Scientist: The target is acylphosphatase from Aliivibrio fischeri: MSQKSYLFNVKGKVQRVGFRFHTAHNALKLGLTGYARNQEDGSVEVLVCGSKDKINQFLEWLQVGPQLARVDSIKQEETQWQELTDFKMY

The starting binder is a nanobody: EVQVVESGGGLVQPGGSLRLSCAASGFTSSEIVKAMAWYRQAPGNQHERVAIIYLSGSTEYRDSVKGRFTISRDNAKNTGYLQMNSLKSEDTAVYYCATRAATRGVELKISDYWGQGTQVTVSS

Computed backbone of the complex, before any changes:
Amino acid sequence: MSQKSYLFNVKGKVQRVGFRFHTAHNALKLGLTGYARNQEDGSVEVLVCGSKDKINQFLEWLQVGPQLARVDSIKQEETQWQELTDFKMY
Amino acid sequence: EVQVVESGGGLVQPGGSLRLSCAASGFTSSEIVKAMAWYRQAPGNQHERVAIIYLSGSTEYRDSVKGRFTISRDNAKNTGYLQMNSLKSEDTAVYYCATRAATRGVELKISDYWGQGTQVTVSS
């Protein structure tokens, strides 16, 4: 079973709108591990680890985000796979 | 230029039904409509998302409309629909179609395009 790791940088109105909470919820629903971290420039860094198919489904949601957020762009990068057990918010 | 046009609004009695349509056109060849959503706004209130449908066919609904409203889309035509059944007076609002389009690439650029709205009035 091939596991993948993707790092996303999400720009827009994505802080103080519940973004990390809903990101964690949606990632865990898909069986993905990783984290969502607020960045000083107002963006959110999101790491997800799991199957490629589940990461693609997660990305579909991420492009919309929760109702109060506005997602303007997502920069994506495949990274070295990481064995994580949870989804953290920083 | 992207255009989003709603239709199907009107006056209906409580318990009635309406079907809203959303026609979206003018996207560039690099843009893909990733989601279509219906929002509504009543006078004096903030707009609220009623339903959203993703390119995959997955849907999400506001709790107050679950079981009464059904969102659908025709991906080939970039057309969306909202079937509204068992309408109540609190459903009275201007309904807006919003489309979320994204370009492909290392950096996905995401754009929202909104229609001008269609009035739905539920009154006896």
């Amino acid at each position: 079973m091939s596991q993948k790791s993707y790092l996303f940088n999400v720009k827009g109105k994505v802080q103080r709108v519940g973004f990390r909470f809903h990101t964690a919820h949606n990632a865990l629903k898909l069986g993905l591990t990783g984290y969502a971290r607020n960045q000083e420039d107002g963006s959110v860094e999101v790491l997800v680890c799991g199957s490629k198919d589940k990461i693609n489904q997660f990305l579909e949601w991420l492009q919309v985000g929760p109702q109060l957020a506005r997602v303007d762009s997502i920069k994506q990068e495949e990274t070295q796979w990481q064995e994580l057990t949870d989804f953290k918010m920083y | 230029e992207v255009q989003v046009v709603e239709s199907g609004g009107g006056l209906v009695q409580p318990g009635g039904s309406l079907r809203l349509s959303c026609a979206a056109s003018g996207f560039t060849s690099s843009e893909i409509v990733k989601a279509m959503a219906w929002y509504r706004q009543a006078p004096g209130n903030q707009h609220e998302r009623v339903a959203i449908i993703y390119l995959s066919g997955s849907t999400e609904y506001r709790d107050s409309v679950k079981g009464r409203f059904t969102i659908s889309r025709d991906n080939a035509k970039n057309t969306g629909y909202l079937q509204m059944n068992s309408l109540k007076s609190e459903d009275t609002a201007v309904y807006y179609c919003a489309t979320r389009a994204a370009t492909r690439g290392v950096e996905l650029k995401i754009s929202d395009y909104w229609g001008q709205g269609t009035q739905v009035t539920v009154s006896s």

How does it sit on the target?

Colleague: All the structures and outcomes here are computational predictions, assessed at the interface rather than measured. Numbering is sequential along each chain, not by an antibody scheme.

CDR3 runs alongside a target strand, with binder Val106, Leu108 and Ile110 making backbone hydrogen bonds to target Gln76, Ile74 and Asp72, respectively. Leu108 and Ile110 also reach a neighbouring target helix. On that helix, CDR2's Tyr54 lies against Glu60, Trp61 and Val64, and its Ser56 hydrogen-bonds to Glu60. Framework Arg49 meets Gln67 in the adjoining target loop. Each round is compared with the best design so far, the parent sequence.

Scientist: What does Val106Thr + Leu108Val do in CDR3?

Colleague: The modelled interface is about the same, so the parent sequence stays. Both positions keep their backbone bonds, but the shorter Val108 no longer reaches target Leu59 and Gln63, and binder Glu107 lets go of target Ser73. The contacts don't explain why these losses cost so little.

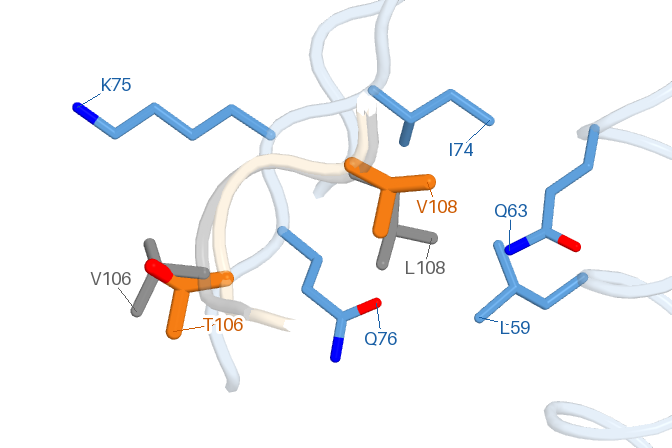
Leu108Val and Val106Thr near target Leu59, Gln63, Ile74 and Gln76, with old side chains gray, new ones orange and target residues blue. Throughout, dashed lines are the polar contacts of just the one model drawn; the text goes by what most predictions agree on, which may be fewer bonds.

Scientist: And Leu55Val + Arg100Gln?

Colleague: The modelled interface holds level, and neither edit is kept. CDR2 position 55 only grazes target Glu60 either way. In CDR3, Gln100 loses arginine's hydrogen bond to the target's Val64 backbone, but still rests against Val64 and bonds to the Gln63 backbone, which may be enough.

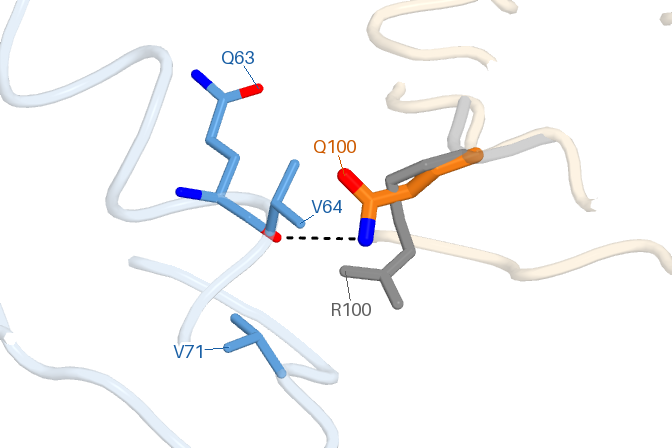
Arg100Gln beside target Gln63, Val64 and Val71.

Scientist: How about Ser56Tyr + Val106Asn?

Colleague: The modelled interface deteriorates. The bulky Tyr56 leans on target Glu60 without serine's hydrogen bonds, a plausible cause. Asn106 keeps the backbone pairing with target Gln76, though binder Glu107 loses target Ser73.

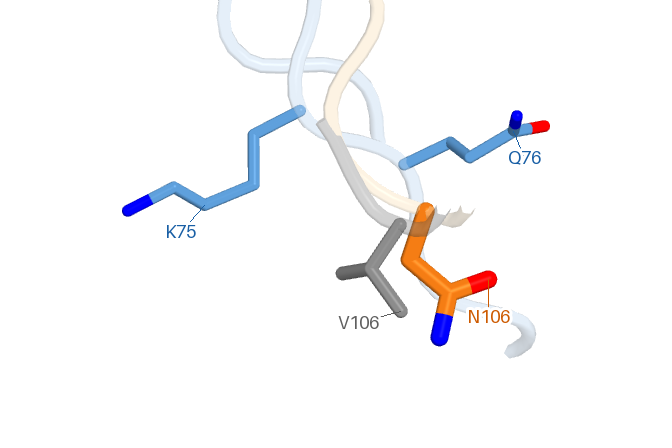
Val106Asn beside target Lys75 and Gln76.

Scientist: What about Glu60Trp + Lys109Leu, changing the binder's own Glu60?

Colleague: The modelled interface improves, and this becomes the parent sequence. The contacts offer no clear reason. The CDR2 glutamate only brushes target Trp61, and its replacement has no stable contact, while CDR3 position 109 stays at the fringe of target Asp72 and Ser73. Elsewhere, binder Arg49 gains a hydrogen bond to the target's Gly65 backbone, while binder Ile52 and Glu107 lose target Val64 and Ser73, respectively.

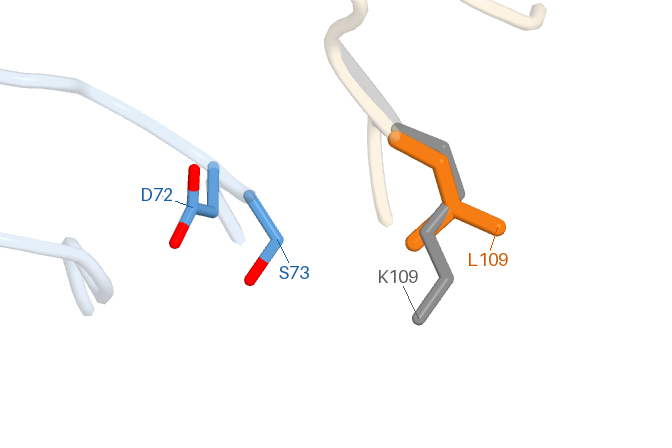
Lys109Leu beside target Asp72 and Ser73.

Scientist: What happens with Tyr54Lys + Leu108Ala?

Colleague: The modelled interface deteriorates sharply, and the binder cannot be placed reliably. In the parent sequence, Tyr54 covers target Glu60, Trp61 and Val64, and Leu108 touches target Gln63. Removing both the ring and the branched side chain probably leaves too little to hold the helix.

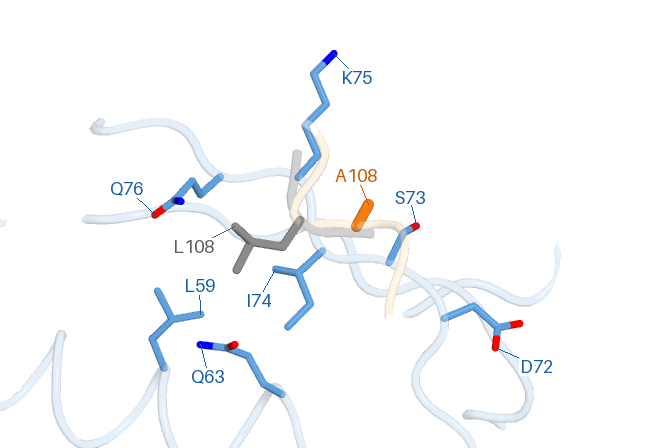
Leu108Ala, overlaid on the earlier design's pose, near target Leu59, Gln63 and Ile74.

Scientist: And Val106Ser + Ile110Val?

Colleague: There is little change in the modelled interface, and the parent sequence stands. Val110 gives up isoleucine's contacts with target Gln63 and Ile74 but still touches Val71 and Asp72. Both edited positions keep their backbone bonds, so a smaller hydrophobic residue at 110 seems tolerable.

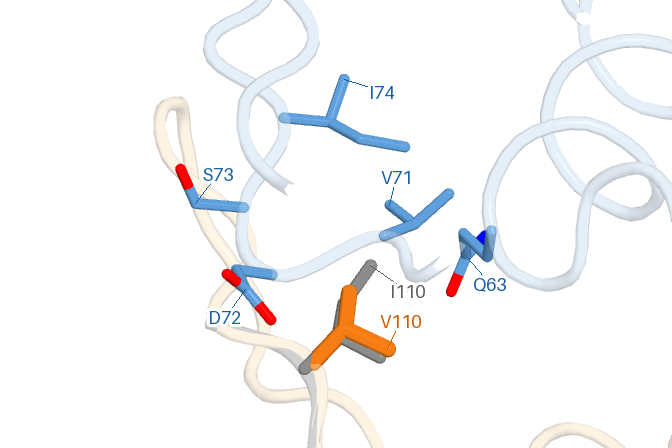
Ile110Val among target Gln63, Val71, Asp72 and Ile74.

Scientist: What does Lys34Gln + Arg100Lys give?

Colleague: This round improves the modelled interface, and both edits carry forward. Gln34, in CDR1, sits against target Gln63 as the lysine does. Lys100 stays on target Val64 but lacks arginine's hydrogen bonds to the helix backbone, and binder Ile110 loses its packing against target Asp72. The contacts don't account for the gain, though removing a positive charge near the helix might help.

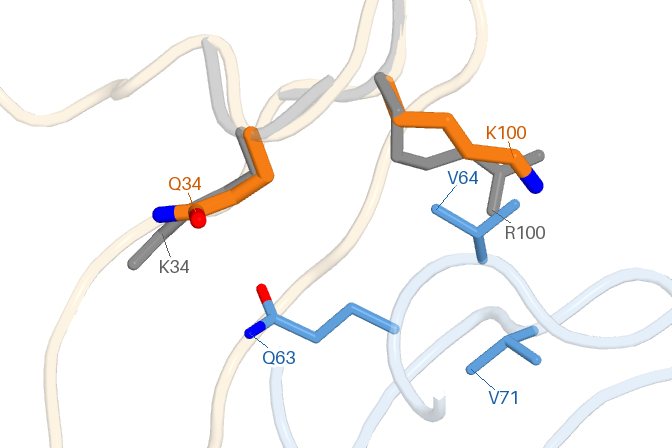
Arg100Lys and Lys34Gln near target Gln63, Val64 and Val71.

Scientist: How does Ser56Asp + Leu108Ser fare?

Colleague: The modelled interface deteriorates greatly, and the binder shifts. Asp56 keeps a backbone hydrogen bond to target Glu60 but brings like charges together. Ser108 keeps its strand pairing but loses target Leu59 and Gln63. Binder Arg49 and Ile110 also lose target Gly65 and Ile74, respectively. Repulsion and lost hydrophobic packing could both contribute.

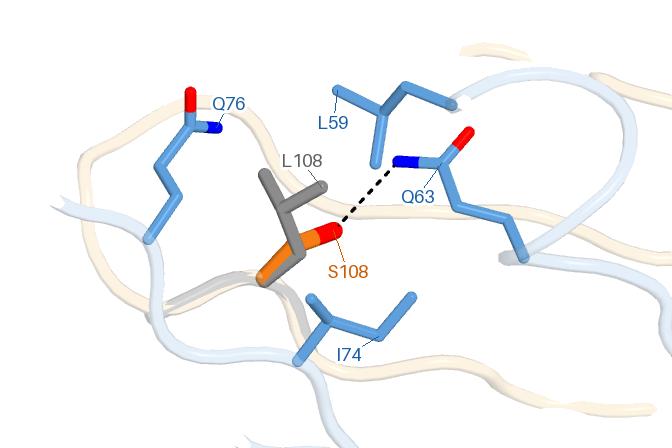
Leu108Ser near target Leu59, Gln63, Ile74 and Gln76.

Scientist: And Ala102Ser + Val106Leu, in CDR3?

Colleague: With these the modelled interface improves, giving a new parent sequence. Where alanine hardly reaches target Gln63, Ser102 hydrogen-bonds to it. Leu106 simply keeps the backbone bond to target Gln76. The added hydroxyl is the likelier explanation, but this round doesn't separate the edits.

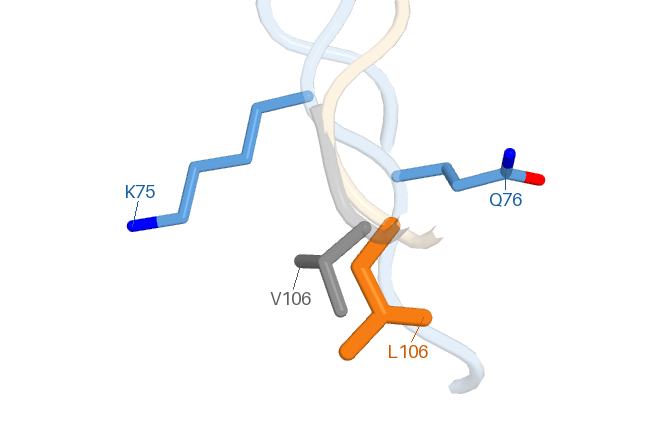
Val106Leu beside target Lys75 and Gln76.

Scientist: What about Tyr54Glu + Ser56Thr, in CDR2?

Colleague: The modelled interface deteriorates severely, with no dependable placement of the binder. Glutamate replaces the ring lying on the helix and would put a negative charge near target Glu60. Threonine's extra methyl might also disturb the hydrogen bonds serine makes there.

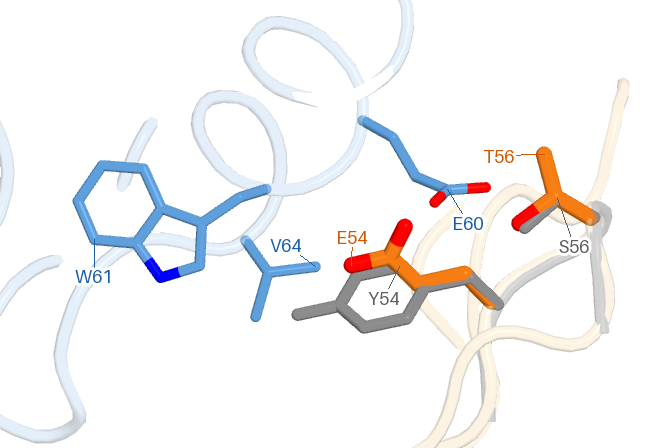
Tyr54Glu and Ser56Thr, overlaid on the earlier design's pose, near target Glu60, Trp61 and Val64.

Scientist: And Tyr54Trp + Ser56Asn at the same positions?

Colleague: Again the modelled interface deteriorates a great deal. Trp54 covers the same helix residues as tyrosine and adds a hydrogen bond to the target's Glu60 backbone. Asn56 still bonds to that glutamate, but no longer through its own backbone. Framework His47 and Arg49 lose their hydrogen bonds to the target loop, suggesting that larger residues here unsettle the fit further away.

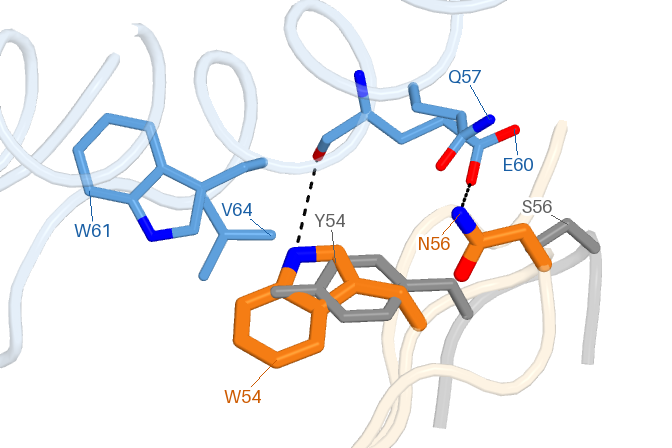
Tyr54Trp and Ser56Asn near target Gln57, Glu60, Trp61 and Val64.

Scientist: What comes of Tyr54Arg + Leu109Ile?

Colleague: The modelled interface deteriorates. Arg54 touches target Glu60 but loses Trp61 and Val64, and binder His47 loses its bond to target Gln67. Position 109 stays peripheral, so the likely lesson is that an opposite charge cannot replace the ring's broad contact.

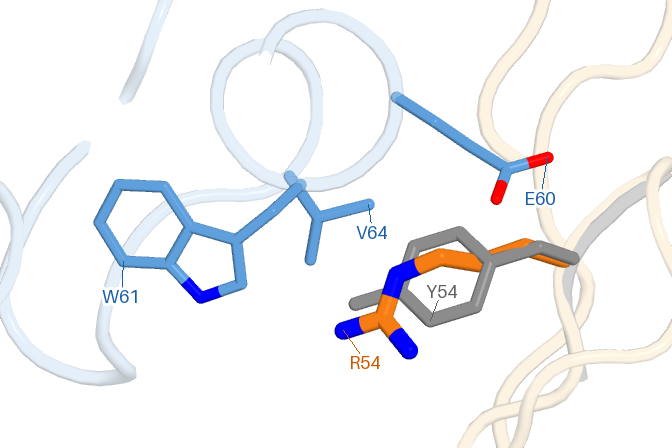
Tyr54Arg beside target Glu60, Trp61 and Val64.

Scientist: How about Ser56Lys + Glu107Tyr?

Colleague: This brings a large deterioration in the modelled interface. Lys56 keeps the backbone bond to target Glu60 but loses the one from serine's side chain. In CDR3, Tyr107 rests on target Lys75 as glutamate does, but without the complementary charge. Either loss may matter, and new contacts from binder Ile52 and Leu108 to target Val64 and Ile74 don't compensate.

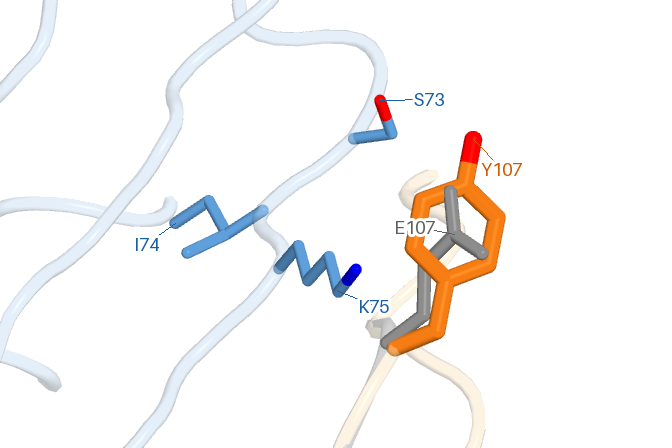
Glu107Tyr beside target Ser73, Ile74 and Lys75.

Scientist: And Lys100Ala + Ile110Leu?

Colleague: The modelled interface deteriorates steeply, leaving the binder's position uncertain. Alanine is probably too short to reach target Val64 as Lys100 does, and leucine's different branching may fit poorly where Ile110 meets target Gln63, Val71 and Ile74. Neither edit can be singled out.

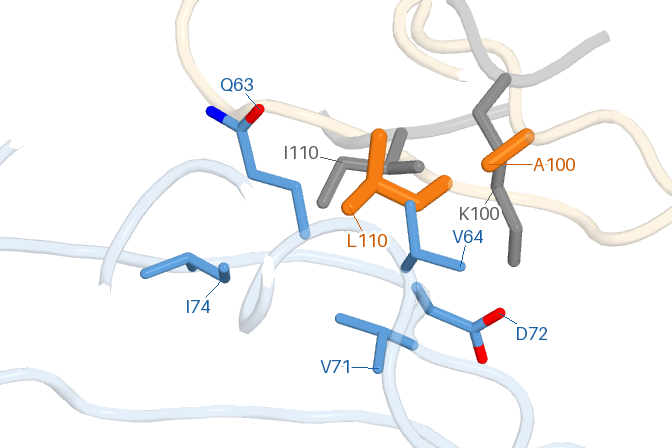
Ile110Leu and Lys100Ala near target Gln63, Val64, Val71 and Ile74.

Scientist: What does Leu106Glu + Leu109Asn do?

Colleague: It leaves the modelled interface essentially unchanged, and the parent sequence is retained. Glu106 keeps the backbone bond to target Gln76, and Asn109, like leucine, only skims target Asp72 and Ser73. Neither position appears to need a hydrophobic side chain.

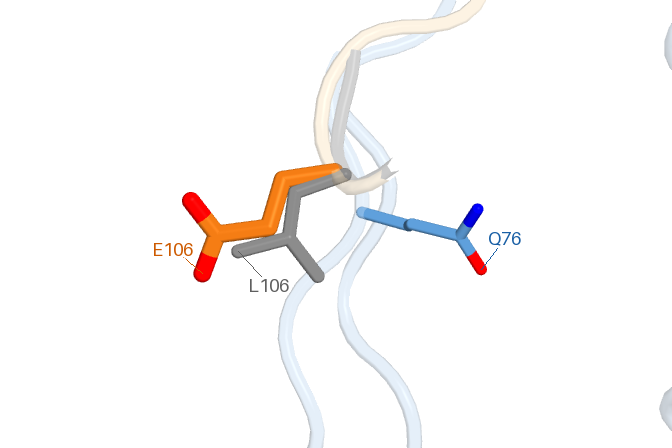
Leu106Glu beside target Gln76.

Scientist: And Ser56Lys + Ile110Asn?

Colleague: The modelled interface deteriorates heavily. Lys56 again lacks the side-chain bond to target Glu60. Asn110 keeps its strand pairing and hydrogen-bonds to the target backbone at Gln63 and Val71, but loses isoleucine's packing against those residues and Ile74. Binder Ile52 and Lys100 gain contacts too, yet these additions apparently cannot make up for the losses.

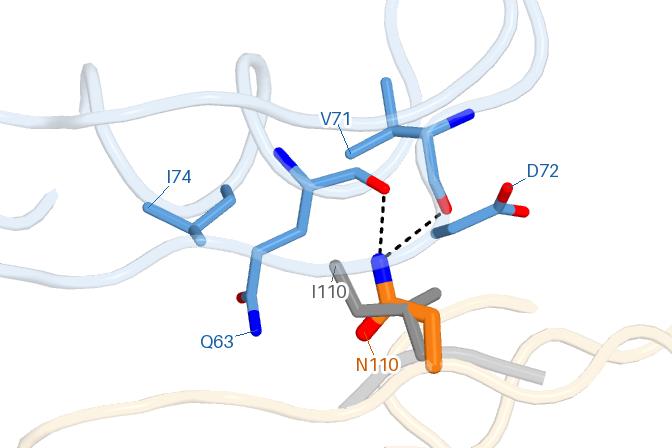
Ile110Asn among target Gln63, Val71, Asp72 and Ile74.

Scientist: What happens with Tyr54Trp + Ser102Gly?

Colleague: Here the modelled interface deteriorates. Trp54 keeps the helix contacts and again bonds to the target's Glu60 backbone, while Gly102 loses the hydrogen bond to target Gln63. That fits a useful role for Ser102, although tryptophan may carry its own cost.

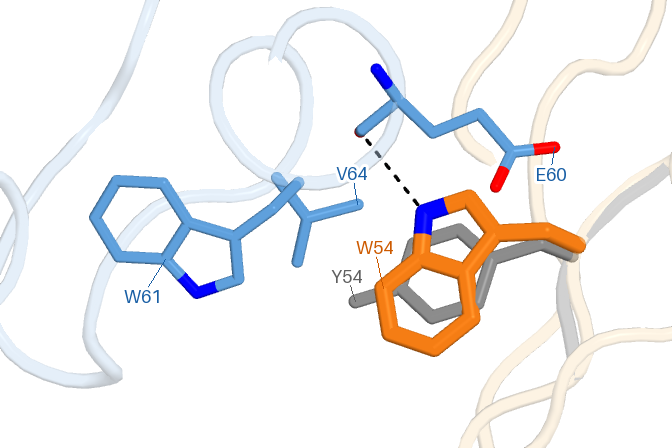
Tyr54Trp beside target Glu60, Trp61 and Val64.

Scientist: How does Tyr54Leu + Ile110Asn fare?

Colleague: The modelled interface deteriorates by a wide margin. Leu54 reaches target Glu60 but not Trp61 or Val64. Asn110 again adds hydrogen bonds to the target backbone while losing packing against Gln63 and Ile74. Binder His47, Arg49 and Ser102 also lose hydrogen bonds, so the disturbance seems to spread.

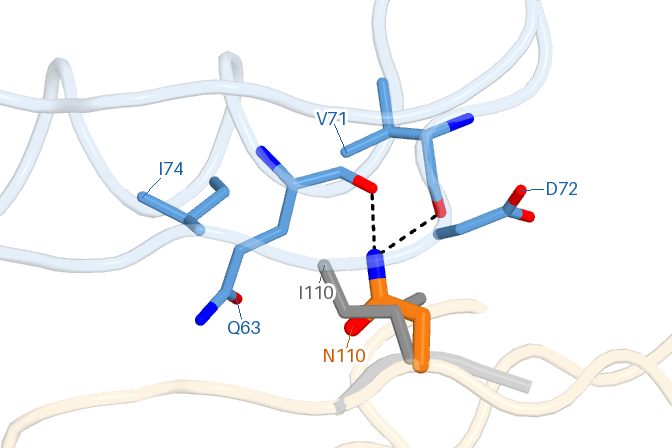
Ile110Asn near target Gln63, Val71, Asp72 and Ile74.

Scientist: Which design is best overall?

Colleague: The one carrying Lys34Gln + Glu60Trp + Arg100Lys + Ala102Ser + Val106Leu + Lys109Leu. Its modelled interface is greatly improved over the start and is confidently predicted. Its sequence is: EVQVVESGGGLVQPGGSLRLSCAASGFTSSEIVQAMAWYRQAPGNQHERVAIIYLSGSTWYRDSVKGRFTISRDNAKNTGYLQMNSLKSEDTAVYYCATKASTRGLELLISDYWGQGTQVTVSS

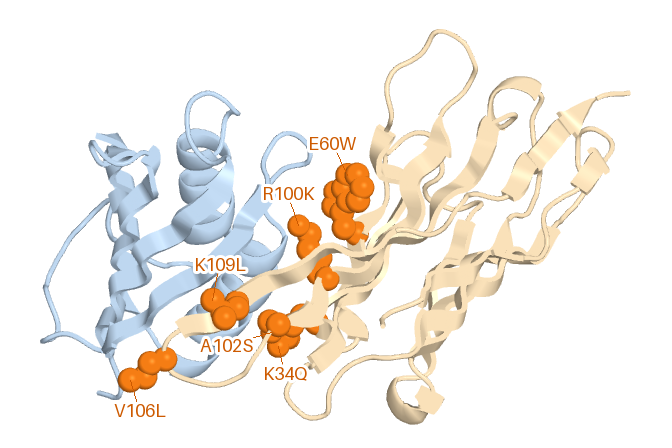
The final complex, with the target pale blue, the binder pale orange and side chains that differ from the start as orange spheres.

Scientist: So what does this target want from a binder?

Colleague: The predictions favor a CDR3 paired with the target strand from Asp72 to Gln76, close packing on the adjacent helix, and framework His47 and Arg49 holding the target loop. Because the edits come in pairs, preferences at single positions are inferences.

On the helix, they favor binder Tyr54, whose ring spans target Glu60, Trp61 and Val64, and a small Ser56 hydrogen-bonding to that glutamate. Every variant changing either one fares worse. Binder Gln34, Lys100 and Ser102 complete the favored arrangement around target Gln63 and Val64.

Along the strand, they favor hydrophobic side chains at binder positions 108 and 110: leucine and isoleucine, respectively, with valine tolerated at either. Binder Glu107 is worth keeping beside target Lys75. Position 106 works through its backbone and 109 lies at the edge, so both accept varied side chains.

The things to avoid are charged or bulky residues at binder position 56, replacing Tyr54 even with tryptophan, and trading hydrophobic packing at 108 or 110 for small polar side chains, even ones that add hydrogen bonds.